Mutating a minibinder against 7,8-dihydroneopterin aldolase

The target was 7,8-dihydroneopterin aldolase: MTHAFDGAFPDQLSLVGMVFYAYHGVYPEERKLGQRFTVDVHMHGDFRRAGEEDDLDYAVNYAAVYDVVRAAVEGEPVRLIEALAERIARRVLAAFPLVGAVEVAVEKPGAPVPGPMETVRAVVRRTR

The starting minibinder was: GSSFIAGMSKEQAEIMYEMLKENIAFIKRFIKEYADDPEQLKKLKERLKELKEELKEAEKVMKQ

Here is the predicted structure of the unmutated complex.
Amino acid sequence: MTHAFDGAFPDQLSLVGMVFYAYHGVYPEERKLGQRFTVDVHMHGDFRRAGEEDDLDYAVNYAAVYDVVRAAVEGEPVRLIEALAERIARRVLAAFPLVGAVEVAVEKPGAPVPGPMETVRAVVRRTR
Amino acid sequence: GSSFIAGMSKEQAEIMYEMLKENIAFIKRFIKEYADDPEQLKKLKERLKELKEELKEAEKVMKQ
Repeated sequence: MTHAFDGAFPDQLSLVGMVFYAYHGVYPEERKLGQRFTVDVHMHGDFRRAGEEDDLDYAVNYAAVYDVVRAAVEGEPVRLIEALAERIARRVLAAFPLVGAVEVAVEKPGAPVPGPMETVRAVVRRTR
Repeated sequence: GSSFIAGMSKEQAEIMYEMLKENIAFIKRFIKEYADDPEQLKKLKERLKELKEELKEAEKVMKQ
């Protein structure tokens, strides 16, 4: 699903692989020691005017999106990465009226689990 | 002495050792690539020092 707010929001702008160090988690070691978090944000809307006019005034400013994401990740710790993804999604929709729908993926690649795996990932999808 | 890791089982300490290694590696790279804010750089360096101390504690517990 590339994904698939099809028809209503035909275009996509993404910030992929944003990395942060933060303290979200349910376990004491996570909240005390912190860990790496990786965030993807996929924003859906109609970005035709920005493309046709080549003018930031009609665009989603992805540097501003990054700042919103950073503030959400570096803010008050939450227990669940689902909650962090929800926070990010809500703040992106609130801050950027051109974004009609958003998909947020949050990962904990170094989560303290007993077995081998690449990451723990939560993905949320929200519409305005 | 009062490290959170000192009271762990050997198995738990092994898990924490691997997590700390990953965190240390990440922070070292993050300092190198993103440290354009002197106050944030100071905090990251302090965090790195703390993680290295916890790594040594995890090693001690693993070897008991």

All structures, gains, losses and neutral effects described here were computed, not measured.

Round 1. With M to I at position 16, predicted engagement with the target intensified. The starting design had no reliable bound arrangement, whereas I16, in the binder's first helix, rested against target E29. A stiffer, branched side chain may have helped seat the helix. This variant became the parent, the base for further mutations.

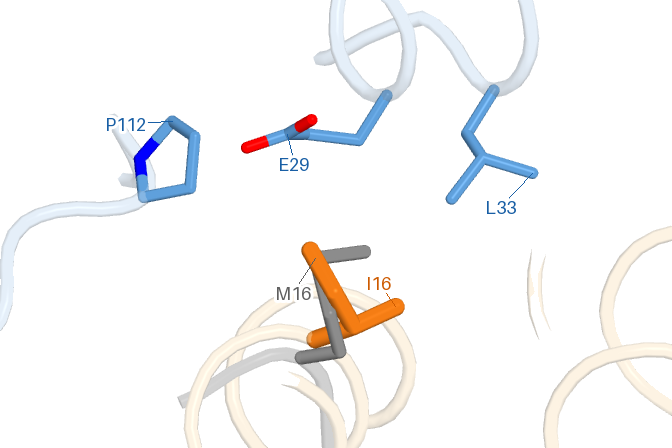
M to I at position 16, with the old side chain in gray, the new one in orange, and target E29, L33 and P112 in blue. The close-ups each come from a single predicted structure, whose polar contacts are dashed; the discussion ignores those that don't recur across predictions.

Round 2. After Q to W at position 12, predicted affinity was much higher, and the mutation was kept. The glutamine, also in the first helix, had made no lasting contact. Tryptophan lay against target Y27, E29 and P112 and hydrogen-bonded to E29, so this patch probably suited a broad ring carrying an NH donor. Binder M8, I15 and M19 also gained contacts.

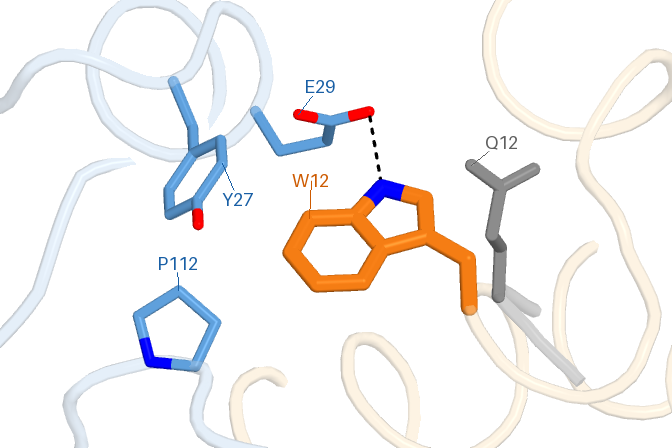
Q to W at position 12, beside target Y27, E29 and P112.

Round 3. Carrying E to F at position 50, the design was expected to bind about as well as the parent, which stayed in place. This second-helix position went from no stable contact to touching target K32 and L33, without evident benefit.

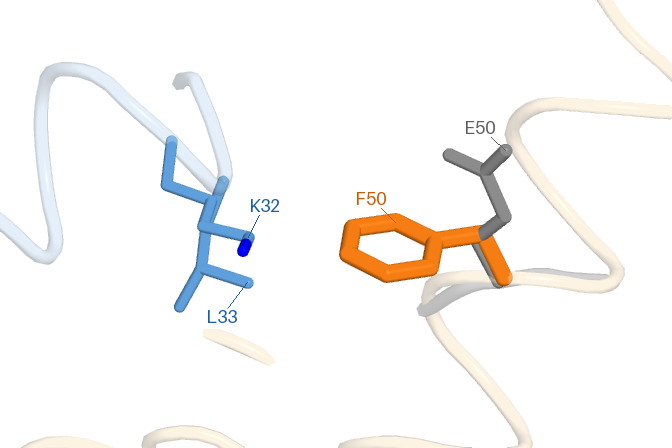
E to F at position 50, with target K32 and L33.

Round 4. With W to Y at position 12, N to T at position 23 and L to F at position 51, computed engagement faded sharply. In the parent, binder N23 hydrogen-bonded to target Y21 and the G34 backbone, binder L51 touched target L33, and W12 covered its patch. The variant could not be placed reliably and was dropped, with no single mutation identifiable as the cause.

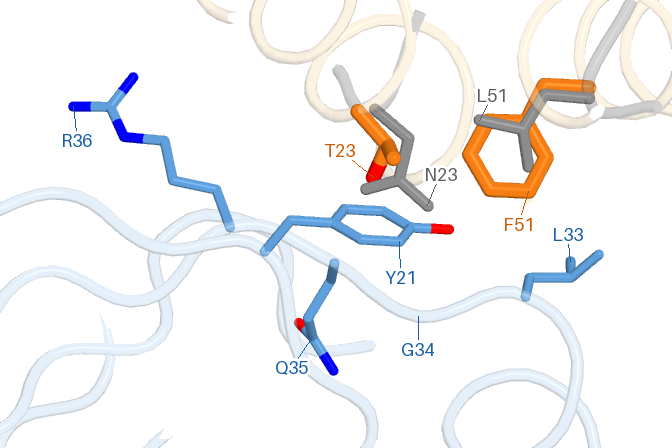
N to T at position 23 and L to F at position 51, near target Y21, L33 and G34.

Round 5. After W to K at position 12, modelled affinity was far lower, so W12 stayed. Lysine formed a salt bridge with target E29 but gave up the ring's contacts with Y27 and P112. Pairing charges apparently could not replace the surface that tryptophan buried.

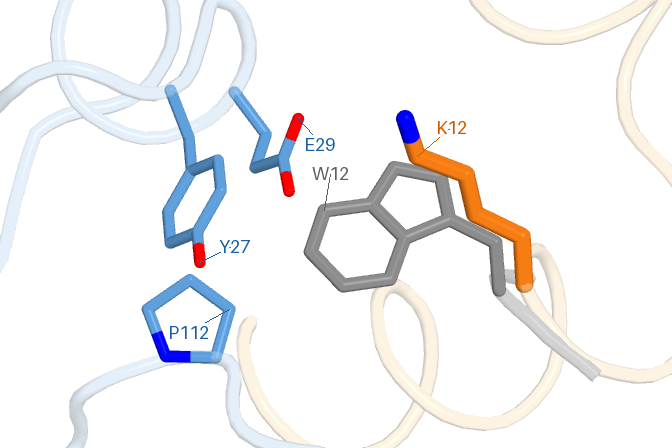
W to K at position 12, with target Y27, E29 and P112.

Round 6. Carrying N to W at position 23, the design was predicted to be a much weaker binder than the parent and was discarded. From the first helix, tryptophan reached target E29, E30, L33 and Q35 and hydrogen-bonded to the G110 backbone, but the bonds to Y21 and G34 vanished. Binder M19 and L20 also lost contact with target L33, suggesting that the bulk disturbed its neighbours.

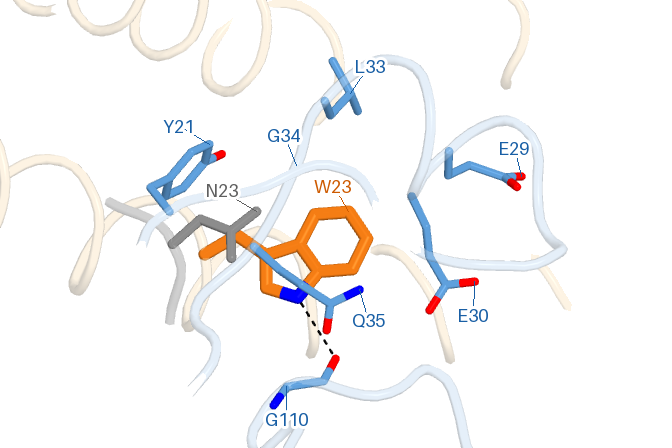
N to W at position 23, among target Y21, E29, E30, L33, G34, Q35 and G110.

Round 7. With L to N at position 44, E to F at position 50 and K to A at position 63, modelled engagement grew stronger, giving a new parent. Of these second-helix residues, only F50 met the target, at L33. Binder M19 meanwhile shifted from target E29 and L33 to E30 and Q35. This round alone could not apportion the credit.

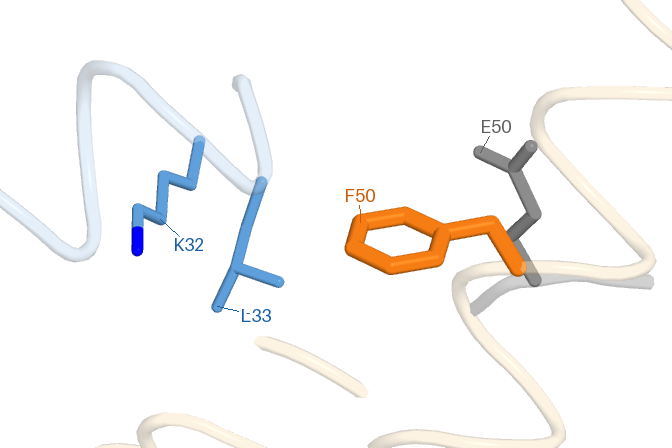
E to F at position 50, beside target K32 and L33.

Round 8. After the reversal F to E at position 50, computed affinity was lower. The contact with target L33 disappeared, and binder M19 returned to its earlier partners. F50 was retained, and it presumably helped by covering the nonpolar leucine. The contacts did not explain why it mattered alongside binder N44 and A63 but not in round 3.

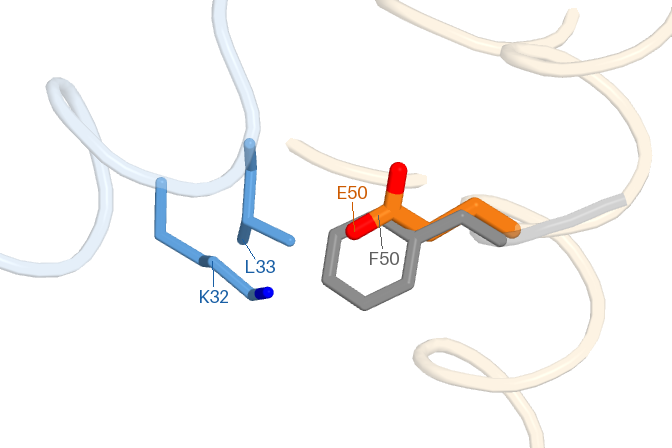
F to E at position 50, with target K32 and L33.

Round 9. Carrying N to D at position 23, the design was predicted to be a weaker binder than the parent, so N23 remained. Aspartate kept the hydrogen bond to target Y21 and the contacts with Y21 and Q35, but lost the bond to the G34 backbone. That bond plausibly needed asparagine's amide donor, which a carboxylate lacks.

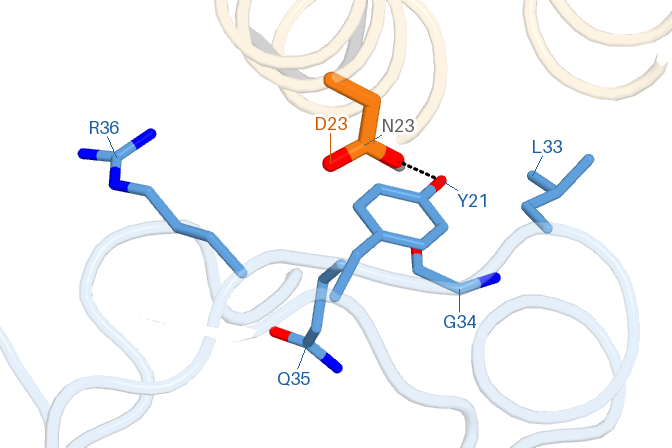
N to D at position 23, near target Y21, G34 and Q35.

Round 10. With I to K at position 16, computed engagement fell steeply, and the parent stood. Lysine still touched target E29 and added P112, but binder W12 lost P112, while binder F4 and R47 lost their packing against target L33 and Y23, respectively. The long, charged chain may have intruded on the tryptophan's patch.

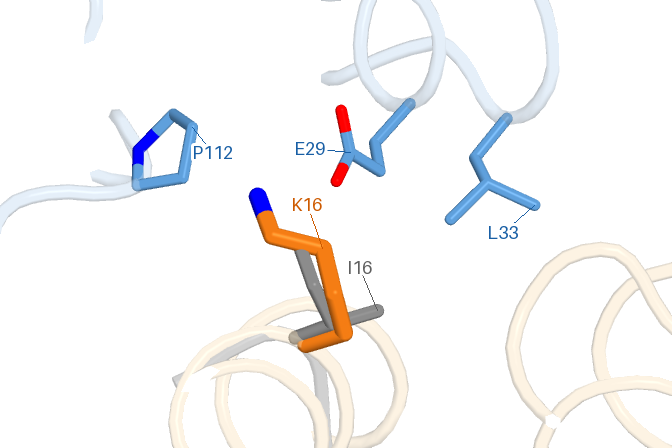
I to K at position 16, with target E29, L33 and P112.

Round 11. After G to T at position 7, Q to E at position 40 and E to A at position 46, predicted affinity was about the same, and the set was not adopted. Loop position 7 and second-helix position 46 had no lasting contact before or after. Binder E40 gained a salt bridge to target R70 but sat near the acidic E74, and binder K43 came close to target R70. Attraction and repulsion may have cancelled.

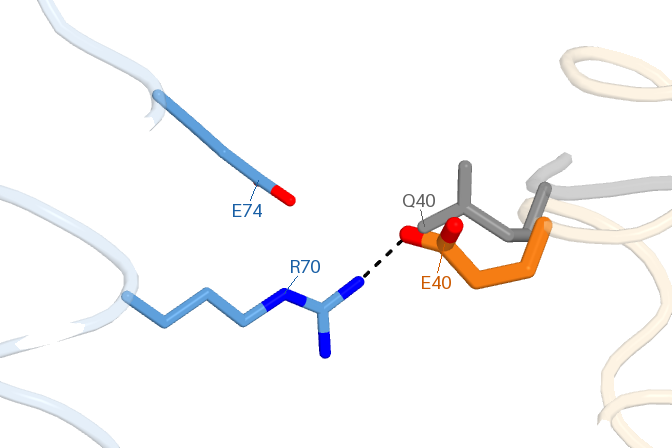
Q to E at position 40, with target R70 and E74.

Round 12. Carrying N to W at position 23, this time on the parent from round 7, the binder was expected to be far weaker and was set aside. Tryptophan again traded the hydrogen bonds to target Y21 and G34 for a bond to the G110 backbone. Binder M19 left target E30 and Q35 for A111, which again suggested crowding.

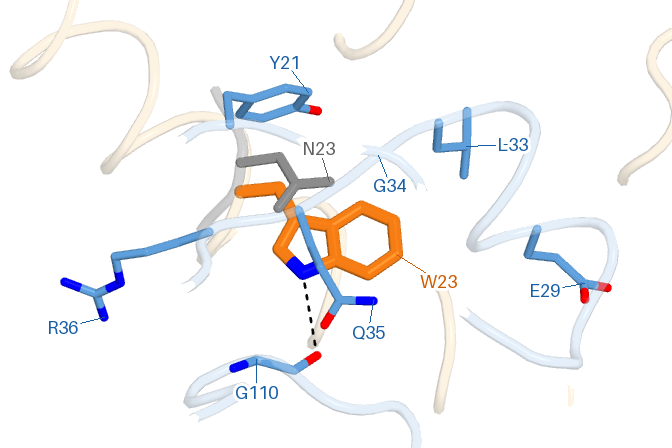
N to W at position 23, near target Y21, L33, G34, Q35 and G110.

Round 13. With F to G at position 26, modelled engagement weakened, so F26 stayed. Its ring had covered target V19, Y21 and R36, whereas glycine only grazed R36. Binder F30 picked up V19 and Y21 on the target without making up the loss. Glycine may also have loosened the first helix.

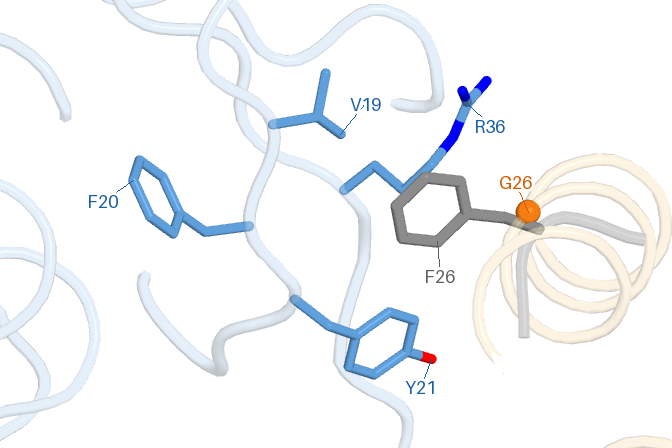
F to G at position 26, with target V19, F20, Y21 and R36.

Round 14. After I to F at position 15, expected affinity was lower, and the parent was unchanged. The first-helix isoleucine had fitted against the target loop at P112, V113 and P114. Phenylalanine missed P114, and binder W12 lost target P112, so the ring was perhaps the wrong shape despite being hydrophobic.

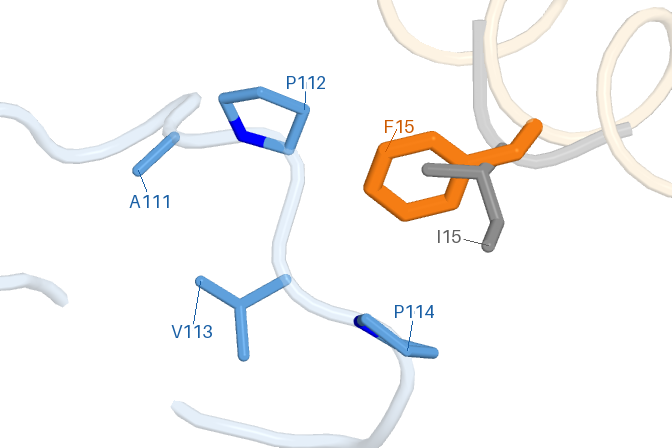
I to F at position 15, beside target A111, P112, V113 and P114.

Round 15. Carrying I to Y at position 15, L to S at position 20 and N to Q at position 23, the design was predicted to bind far more weakly than the parent and was rejected. The original residues had held the target's P112 loop, L33 and the Y21 region, respectively. No dependable complex emerged, and the mutations' effects could not be separated.

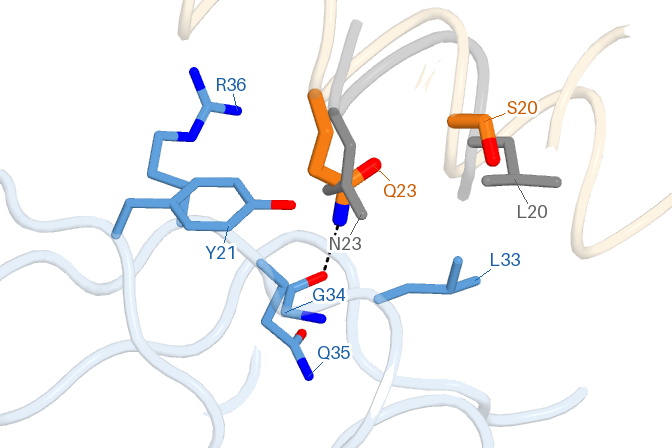
N to Q at position 23 and L to S at position 20, near target Y21, L33 and G34.

Round 16. With A to S at position 6, F to L at position 30, Q to E at position 40 and E to K at position 53, computed engagement intensified, and all were kept. Positions 6 and 53 made no stable contact either way. Binder L30 brushed target Y21, where F30 had brushed V19 too. Binder E40 again paired with target R70 near E74, but it had done so in the neutral round 11, so the contacts left this gain unexplained.

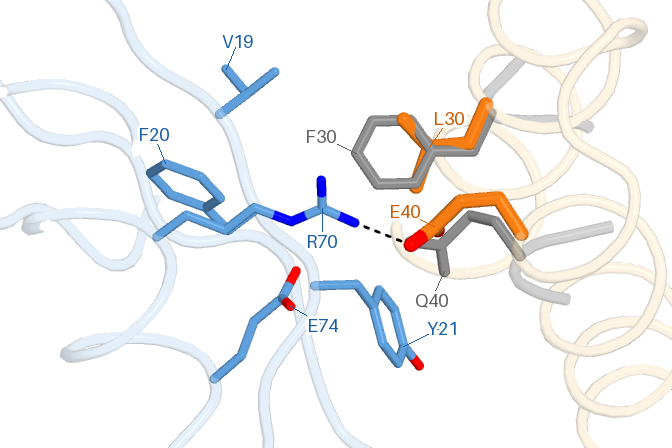
F to L at position 30 and Q to E at position 40, with target V19, F20, Y21, R70 and E74.

The round 16 design was the best overall, predicted to bind far better than the start: GSSFISGMSKEWAEIIYEMLKENIAFIKRLIKEYADDPEELKKNKERLKFLKKELKEAEKVMAQ

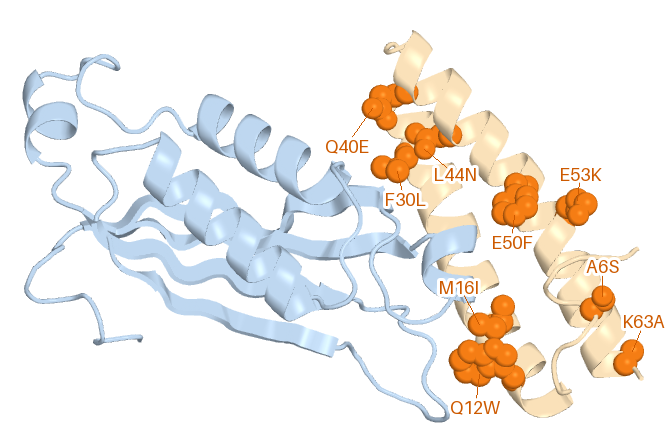
The final complex, with the target in pale blue, the binder in pale orange and side chains differing from the start as orange spheres.

The predictions favored an interface carried mainly by the binder's first helix. It called for tryptophan at 12 against target Y27, E29 and P112, branched hydrophobic residues at 15 and 16, asparagine at 23 bonding to target Y21 and the G34 backbone, and a ring at 26 over target V19, Y21 and R36. Binder F4, L20, F50 and L51 supplied nonpolar cover for target L33, though the benefit of F50 depended on its background, and binder R47 hydrogen-bonded to target Y23.

They disfavored lysine at 12 or 16 despite the nearby acid, phenylalanine at 15, aspartate or tryptophan at 23, and glycine at 26. A new salt bridge or hydrogen bond did not improve predicted binding when it came at the cost of these core contacts.